The starting design was a nanobody that sat against the strands and loops near the C-terminus of its target, a DapH/DapD/GlmU-related protein from Actinomycetes. All structures and binding outcomes here were computed, and none was tested by experiment.

Target: MTGCFINFDAVFLDPAPITLGNHVQIGPRCQLLTPLHPMEDHEARKAGVESAGPITIGNNVWLGGGVIVCPNVTIGDNVVIGAGSVVTRDIPSHTFAAGYPARVKREI

Starting nanobody: QVQLVESGGGLVQPGRSLRLSCAASGYDDKIVVMAWYRQAPGKQRELVASISYRGRTEYADSVKGRFTISRDNGKNTVYLQMNSLKPEDTAVYYCNVDASDYWGQGTQVTVSS

In silico complex, binder last:
Amino acid sequence: MTGCFINFDAVFLDPAPITLGNHVQIGPRCQLLTPLHPMEDHEARKAGVESAGPITIGNNVWLGGGVIVCPNVTIGDNVVIGAGSVVTRDIPSHTFAAGYPARVKREI
Amino acid sequence: QVQLVESGGGLVQPGRSLRLSCAASGYDDKIVVMAWYRQAPGKQRELVASISYRGRTEYADSVKGRFTISRDNGKNTVYLQMNSLKPEDTAVYYCNVDASDYWGQGTQVTVSS
């Protein structure tokens, strides 16, 4: 990867791979989180069962400050994520997405 | 109330074709991106193809050259033409709009030799 910039206090939890393309700009306090714990299986969660889902970010992507990216998410090329968004699903290339959860708002 | 209704699935032999459609209703504004996902038993839901309002498409590598996504902007309907079907294409197919949390019941595609 080349041309990437990662701002202050970004968190990368990578028990599964986090892959960045070229020219990725990561705003301050972004969190890329690959760990998973059981949500519905209360006994497994109590027992400390965990897994992980990878995160892939394409080329020429800007994550606004405070963006959280959840496990098992692919963000395409030429994407902008609005500050403070929580990305729970794949984001297609050439879009702006924002919100809690992030949704595509416009084509760019 | 947002609704997504998928249709067109079925049981077919390898090498055959199916055409899926999905109608989206309950949207007042332009739908920017429409997409097809699929989920096979024991696997996570994965992107198959997407198409933007302006016609930009993306495909999973596993379906490139075999599947074609299209949309009718006037009807808020997305289609998936699936040619040269393989057993590994067996899954429930779901449509999605604008990376939202809304999912319909899906449509089952079974490719059996």

Numbering is sequential along each chain, without an antibody scheme, and every change was in the nanobody. In CDR1, V32 lay against target V104, R106 and E107. In CDR2, S52, R54 and R56 converged on target E107. In CDR3, D98 paired its backbone with that of target V104, and D101 formed a salt bridge with target R89.

The first mutant combined V32P, S50R, R54K and S100R. Besides the V32 and R54 contacts, this involved S50, which grazed target P92, and S100, which rested on target R103. The set amounted to a large downgrade in predicted binding, with no reliable pose. Proline may have distorted CDR1, but no single change could be blamed.

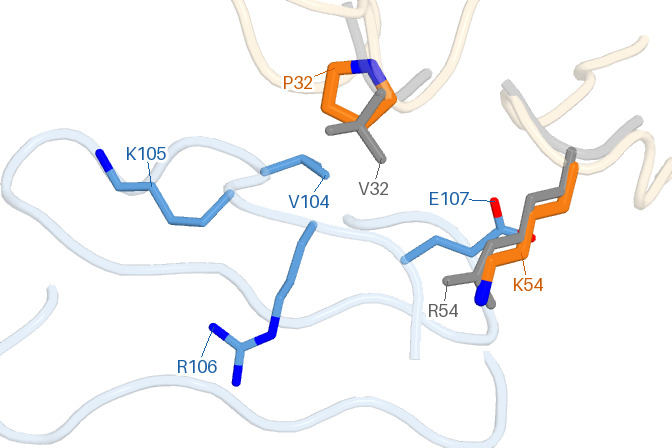
V32P and R54K near target V104, K105, R106 and E107, with old side chains gray, new ones orange and target residues blue. In every panel, a dashed line is a polar contact in that particular model; only those that persist from model to model count as bonds in the text.

R56M replaced an arginine that hydrogen-bonded to target H94 and paired with target E107. Following this change, the complex was predicted to be less stable, and its pose was uncertain. Methionine is long but uncharged and cannot donate side-chain hydrogen bonds, which probably explained the loss.

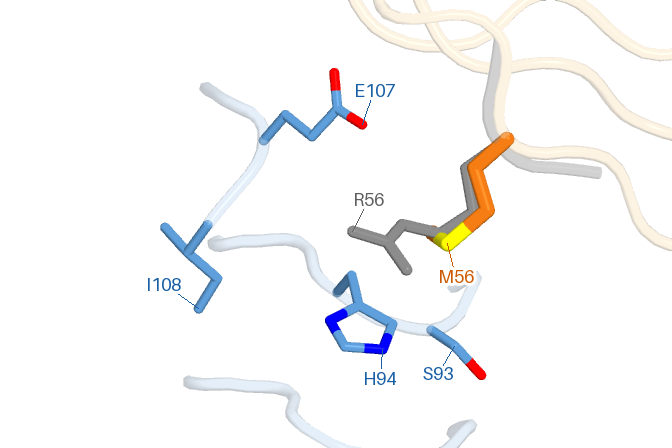
R56M near target S93, H94, E107 and I108.

D98N and D101E altered the CDR3 residues touching target V104 and R89. Against the starting design, the pair won on predicted binding. N98 kept the backbone pairing and added a hydrogen bond to the backbone of target V104, plausibly because an amide can donate where a carboxylate cannot. The longer E101 paired with target R103, which binder Y102 now also engaged. Either change might have helped, and both were carried forward.

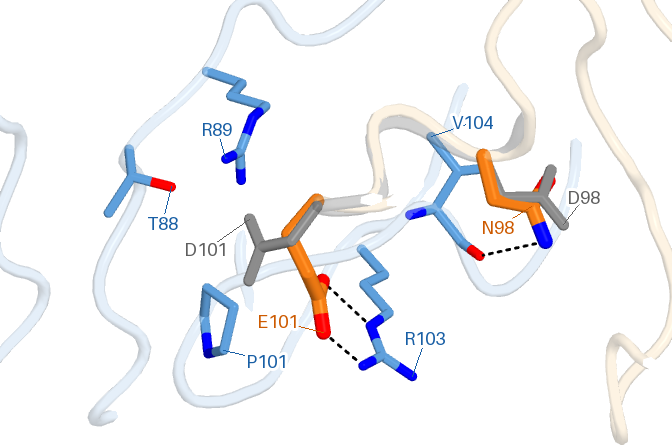
D98N and D101E near target T88, R89, P101, R103 and V104.

Next came E58S, N98T, S100N and Y102F. E58 had hydrogen-bonded to target S93, N98 to target V104 and Y102 to target R103, which S100 also touched. This mutant was predicted to bind far less tightly than the best design so far. No dependable pose emerged, perhaps because several hydrogen-bonding groups were disturbed together.

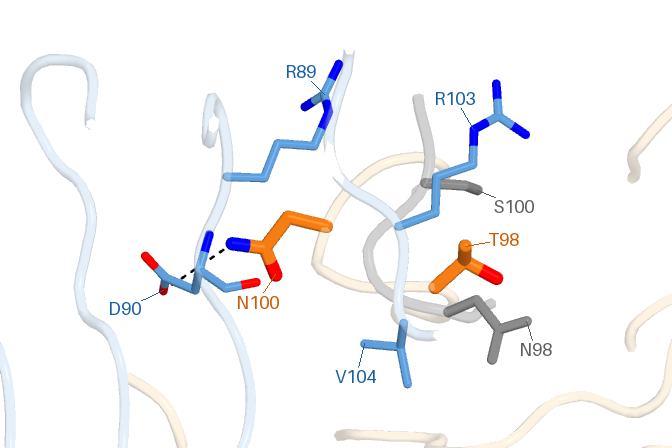
N98T and S100N near target R89, D90, R103 and V104.

V33I enlarged a side chain resting on target P92. The computed verdict was a roughly equivalent binder, so valine stayed. Isoleucine also reached target T95 and V104, but the extra packing brought no evident benefit.

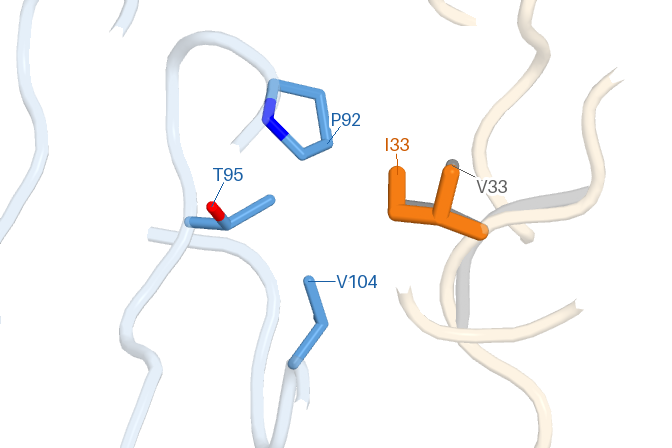
V33I near target P92, T95 and V104.

S52R replaced a serine hydrogen-bonded to target E107. With this change, the nanobody was expected to bind more strongly, and it became the best design so far. R52 lay against target E107 and hydrogen-bonded to the backbone of target S93. The pose shifted: binder Y53 gained a backbone hydrogen bond to target E107, A99 met target P92, and E101 met target R89. These gains apparently outweighed the loss of the R56 salt bridge and the N98 hydrogen bonds.

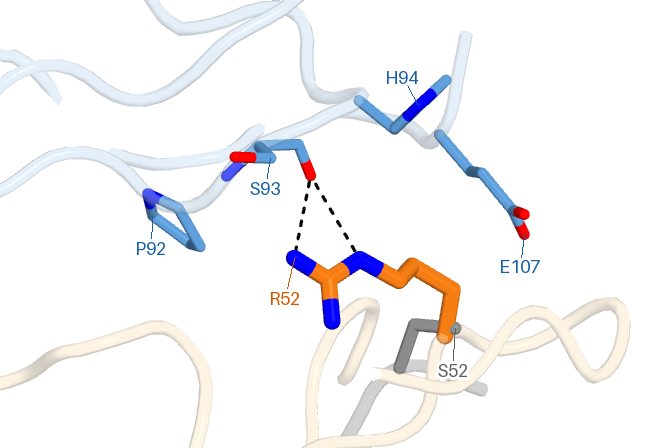
S52R near target P92, S93, H94 and E107.

R56T, N98I, A99G and S100A changed residues touching target H94, V104, P92 and, faintly, R89, respectively. Together they were a severe downgrade to modelled binding and left the pose unresolved. Shorter side chains and a more flexible CDR3 may have contributed.

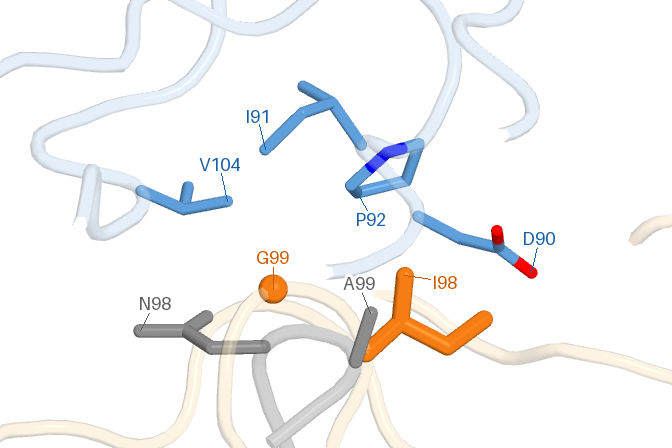
A99G and N98I near target D90, I91, P92 and V104.

K30M and V33I were then paired, at positions that skimmed target K105 and leaned on target P92. Following these changes, the modelled complex was much less stable. Both contacts persisted, and binder D29 and R52 gained salt bridges to target K105 and E107. However, binder Y53 and R54 lost their backbone hydrogen bonds to target E107, possibly a costly exchange.

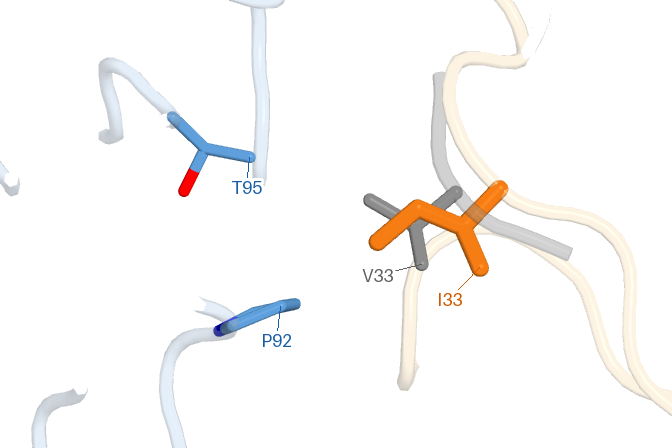
V33I near target P92 and T95.

V32F, R54G, R56K and N98V involved all three loops, where the old residues touched target H94, V104, R106 and E107. Against the best design so far, this mutant lost heavily on predicted binding and could not be placed with confidence. Phenylalanine may have crowded the target strand while glycine loosened CDR2.

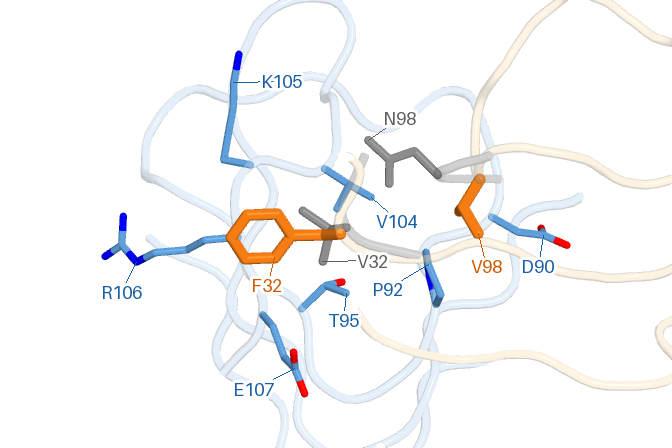
V32F and N98V, laid onto the earlier design's pose, near target D90, P92, T95, V104, K105, R106 and E107.

K30M alone removed the lysine that skimmed target K105. The mutant was predicted to bind much less tightly. Methionine made similarly faint contact, and binder D29 gained a salt bridge to target K105, so the contacts did not explain the result.

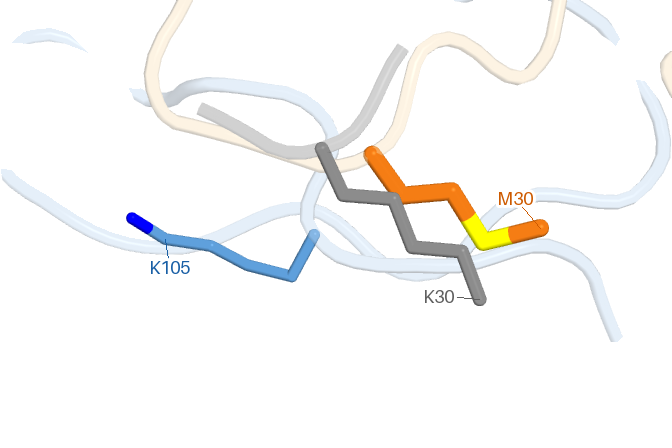
K30M near target K105.

Another mutant carried Y27H, D28N, V32I and Y53S. Y27 had brushed target R103, D28 had no steady partner, V32 covered the target strand, and the Y53 backbone bonded to target E107. The computed verdict was a badly impaired binder. I32 kept its neighbours and S53 still bonded to target E107, but CDR3 rearranged. Despite new backbone hydrogen bonds, losing the A99 contact with target P92 and the E101 salt bridge with target R89 may have mattered more.

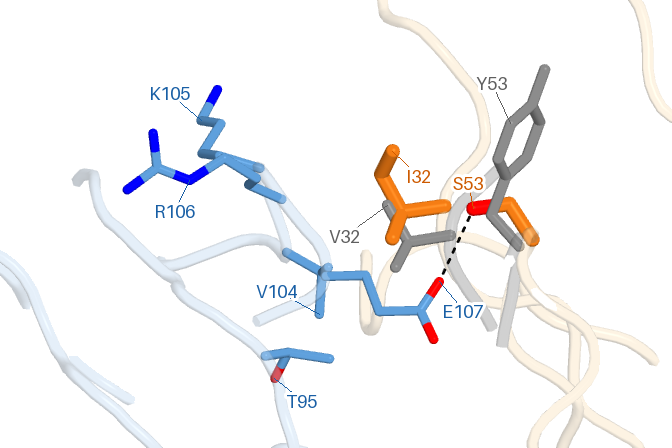
V32I and Y53S near target T95, V104, K105, R106 and E107.

V33I and T57I changed the valine on target P92 and a threonine with no lasting target contact. So changed, the nanobody was expected to bind far less strongly. I33 stayed on target P92 and I57 found no partner. Binder D29 and N98 gained polar contacts, but Y53 and R54 again lost their backbone bonds to target E107, a plausible cause.

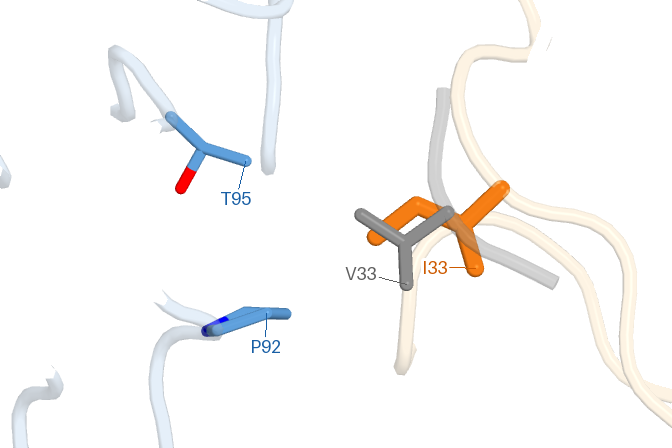
V33I beside target P92 and T95.

V33I, at the same contact with target P92, was then tried alone in the R52 design. It proved a large downgrade to predicted binding. I33 reached no new partner, and the same backbone bonds to target E107 disappeared despite polar gains elsewhere. A methyl group tolerated alongside S52 thus seemed to fit the shifted pose poorly.

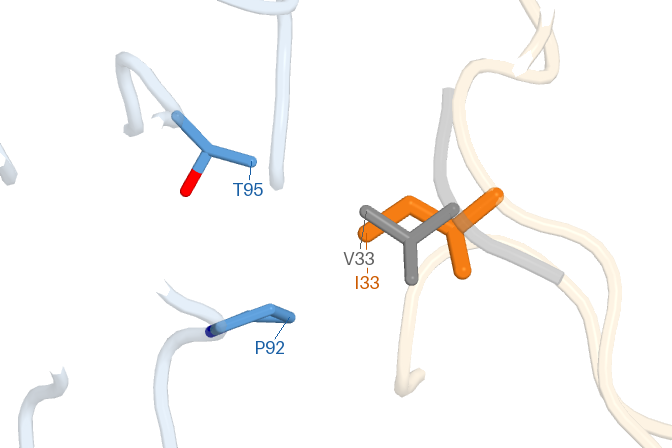
V33I with target P92 and T95.

D29E, V32K, N98W and E101W altered the salt bridges to target R103 and R89 and the packing around target V104. Following these changes, the predicted complex was far less stable, with no settled pose. Lysine near target R106 and the loss of an acid probably suited this basic surface poorly, and the tryptophans may have been too bulky.

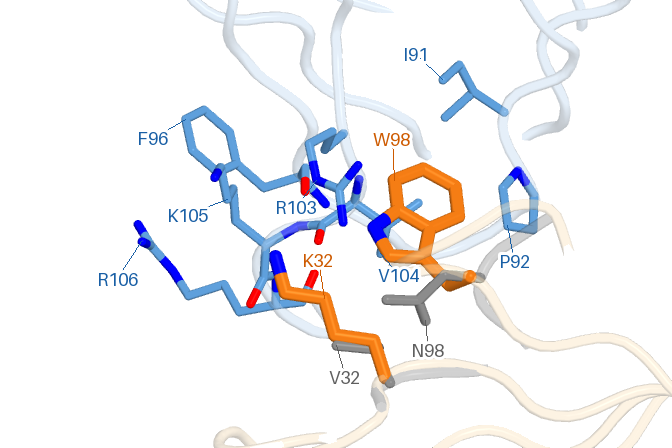
V32K and N98W, laid onto the earlier design's pose, near target I91, P92, F96, R103, V104, K105 and R106.

D29F, R52I, S100V and E101Y replaced those same two acids, the arginine bonded to target S93, and a serine grazing target R89. Against the best design so far, they lost by a wide margin on computed binding. No trustworthy pose remained, perhaps because the more hydrophobic replacements could not pair with the target's charges.

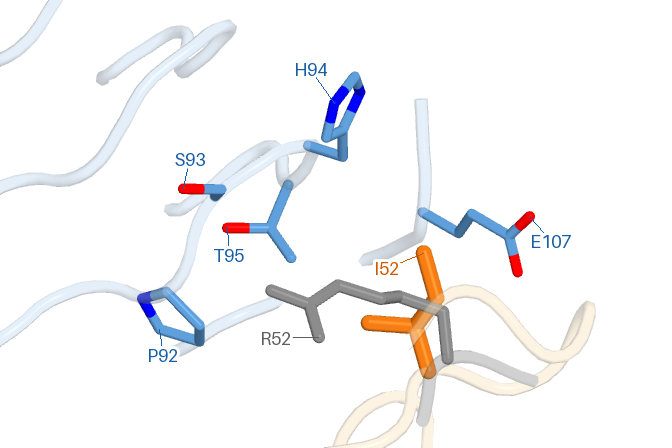
R52I near target P92, S93, H94, T95 and E107.

N98R replaced the asparagine lying against target V104. This mutant was predicted to bind far less tightly, and its placement was uncertain. A long, positive side chain was probably a poor match for a nonpolar contact flanked by target R103 and K105.

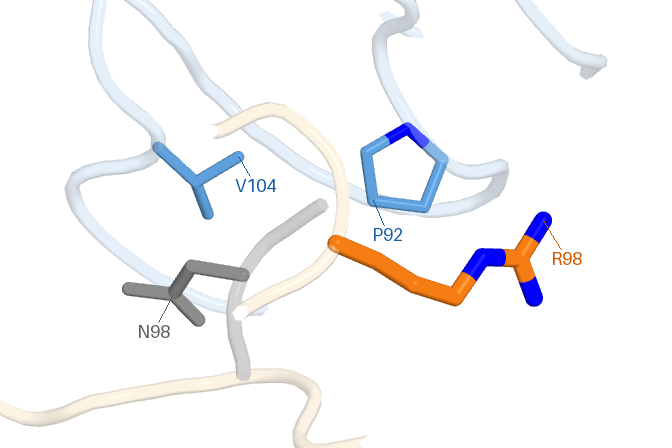
N98R near target P92 and V104.

K30M, V33Q, R52S and T57I came together. K30 had skimmed target K105, V33 rested on target P92, R52 touched target S93 and E107, and T57 had no steady partner. The computed verdict was an improved binder, and all four changes were kept. M30 now lay against target R106, Q33 stayed on target P92, and S52 regained its hydrogen bond to target E107. Binder R56 recovered its salt bridge to that glutamate, D29 paired with target K105, and V32 reached target T95. Restoring serine may have made room around target E107, although no mutant isolated that effect.

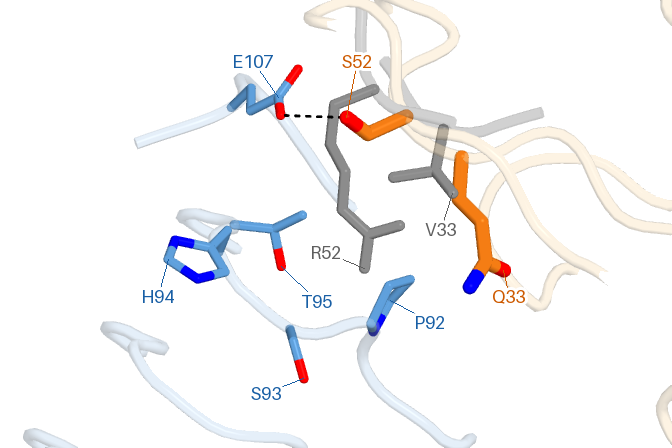
R52S and V33Q near target P92, S93, H94, T95 and E107.

This was the best design overall, with far better predicted binding than the start and a confidently modelled interface. It carried K30M, V33Q, T57I, D98N and D101E.

Final nanobody: QVQLVESGGGLVQPGRSLRLSCAASGYDDMIVQMAWYRQAPGKQRELVASISYRGRIEYADSVKGRFTISRDNGKNTVYLQMNSLKPEDTAVYYCNVNASEYWGQGTQVTVSS

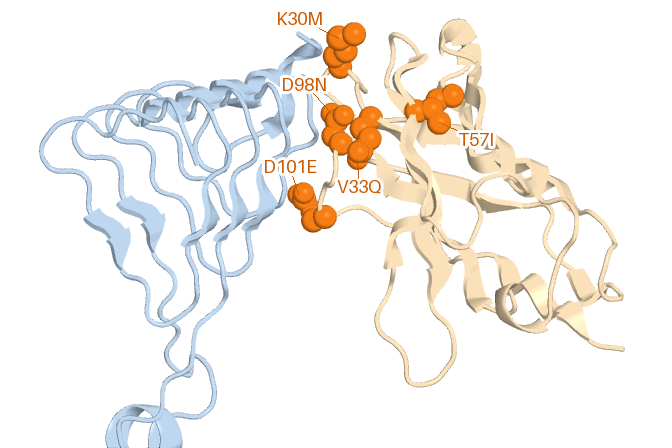
The final complex, with the target pale blue, the binder pale orange and side chains that differ from the start as orange spheres.

For this target, the predictions favored a CDR2 that surrounded target E107 with a hydroxyl at 52, backbone hydrogen bonds from 53 and 54, and an arginine at 56 that also lay against target H94. They favored compact residues over target V104, namely valine at 32 and asparagine at 98, with Q33 and A99 against target P92. Acids at 29 and 101 complemented target K105 and R89.

The predictions disfavored methionine at 56, arginine at 98, and combinations that put bulky residues over target V104 or stripped away those acids. Other preferences depended on context: V33I was neutral with S52 but harmful with R52, and K30M hurt alone yet belonged to the best combination. An added salt bridge did not ensure better predicted binding, particularly when the backbone bonds to target E107 were lost.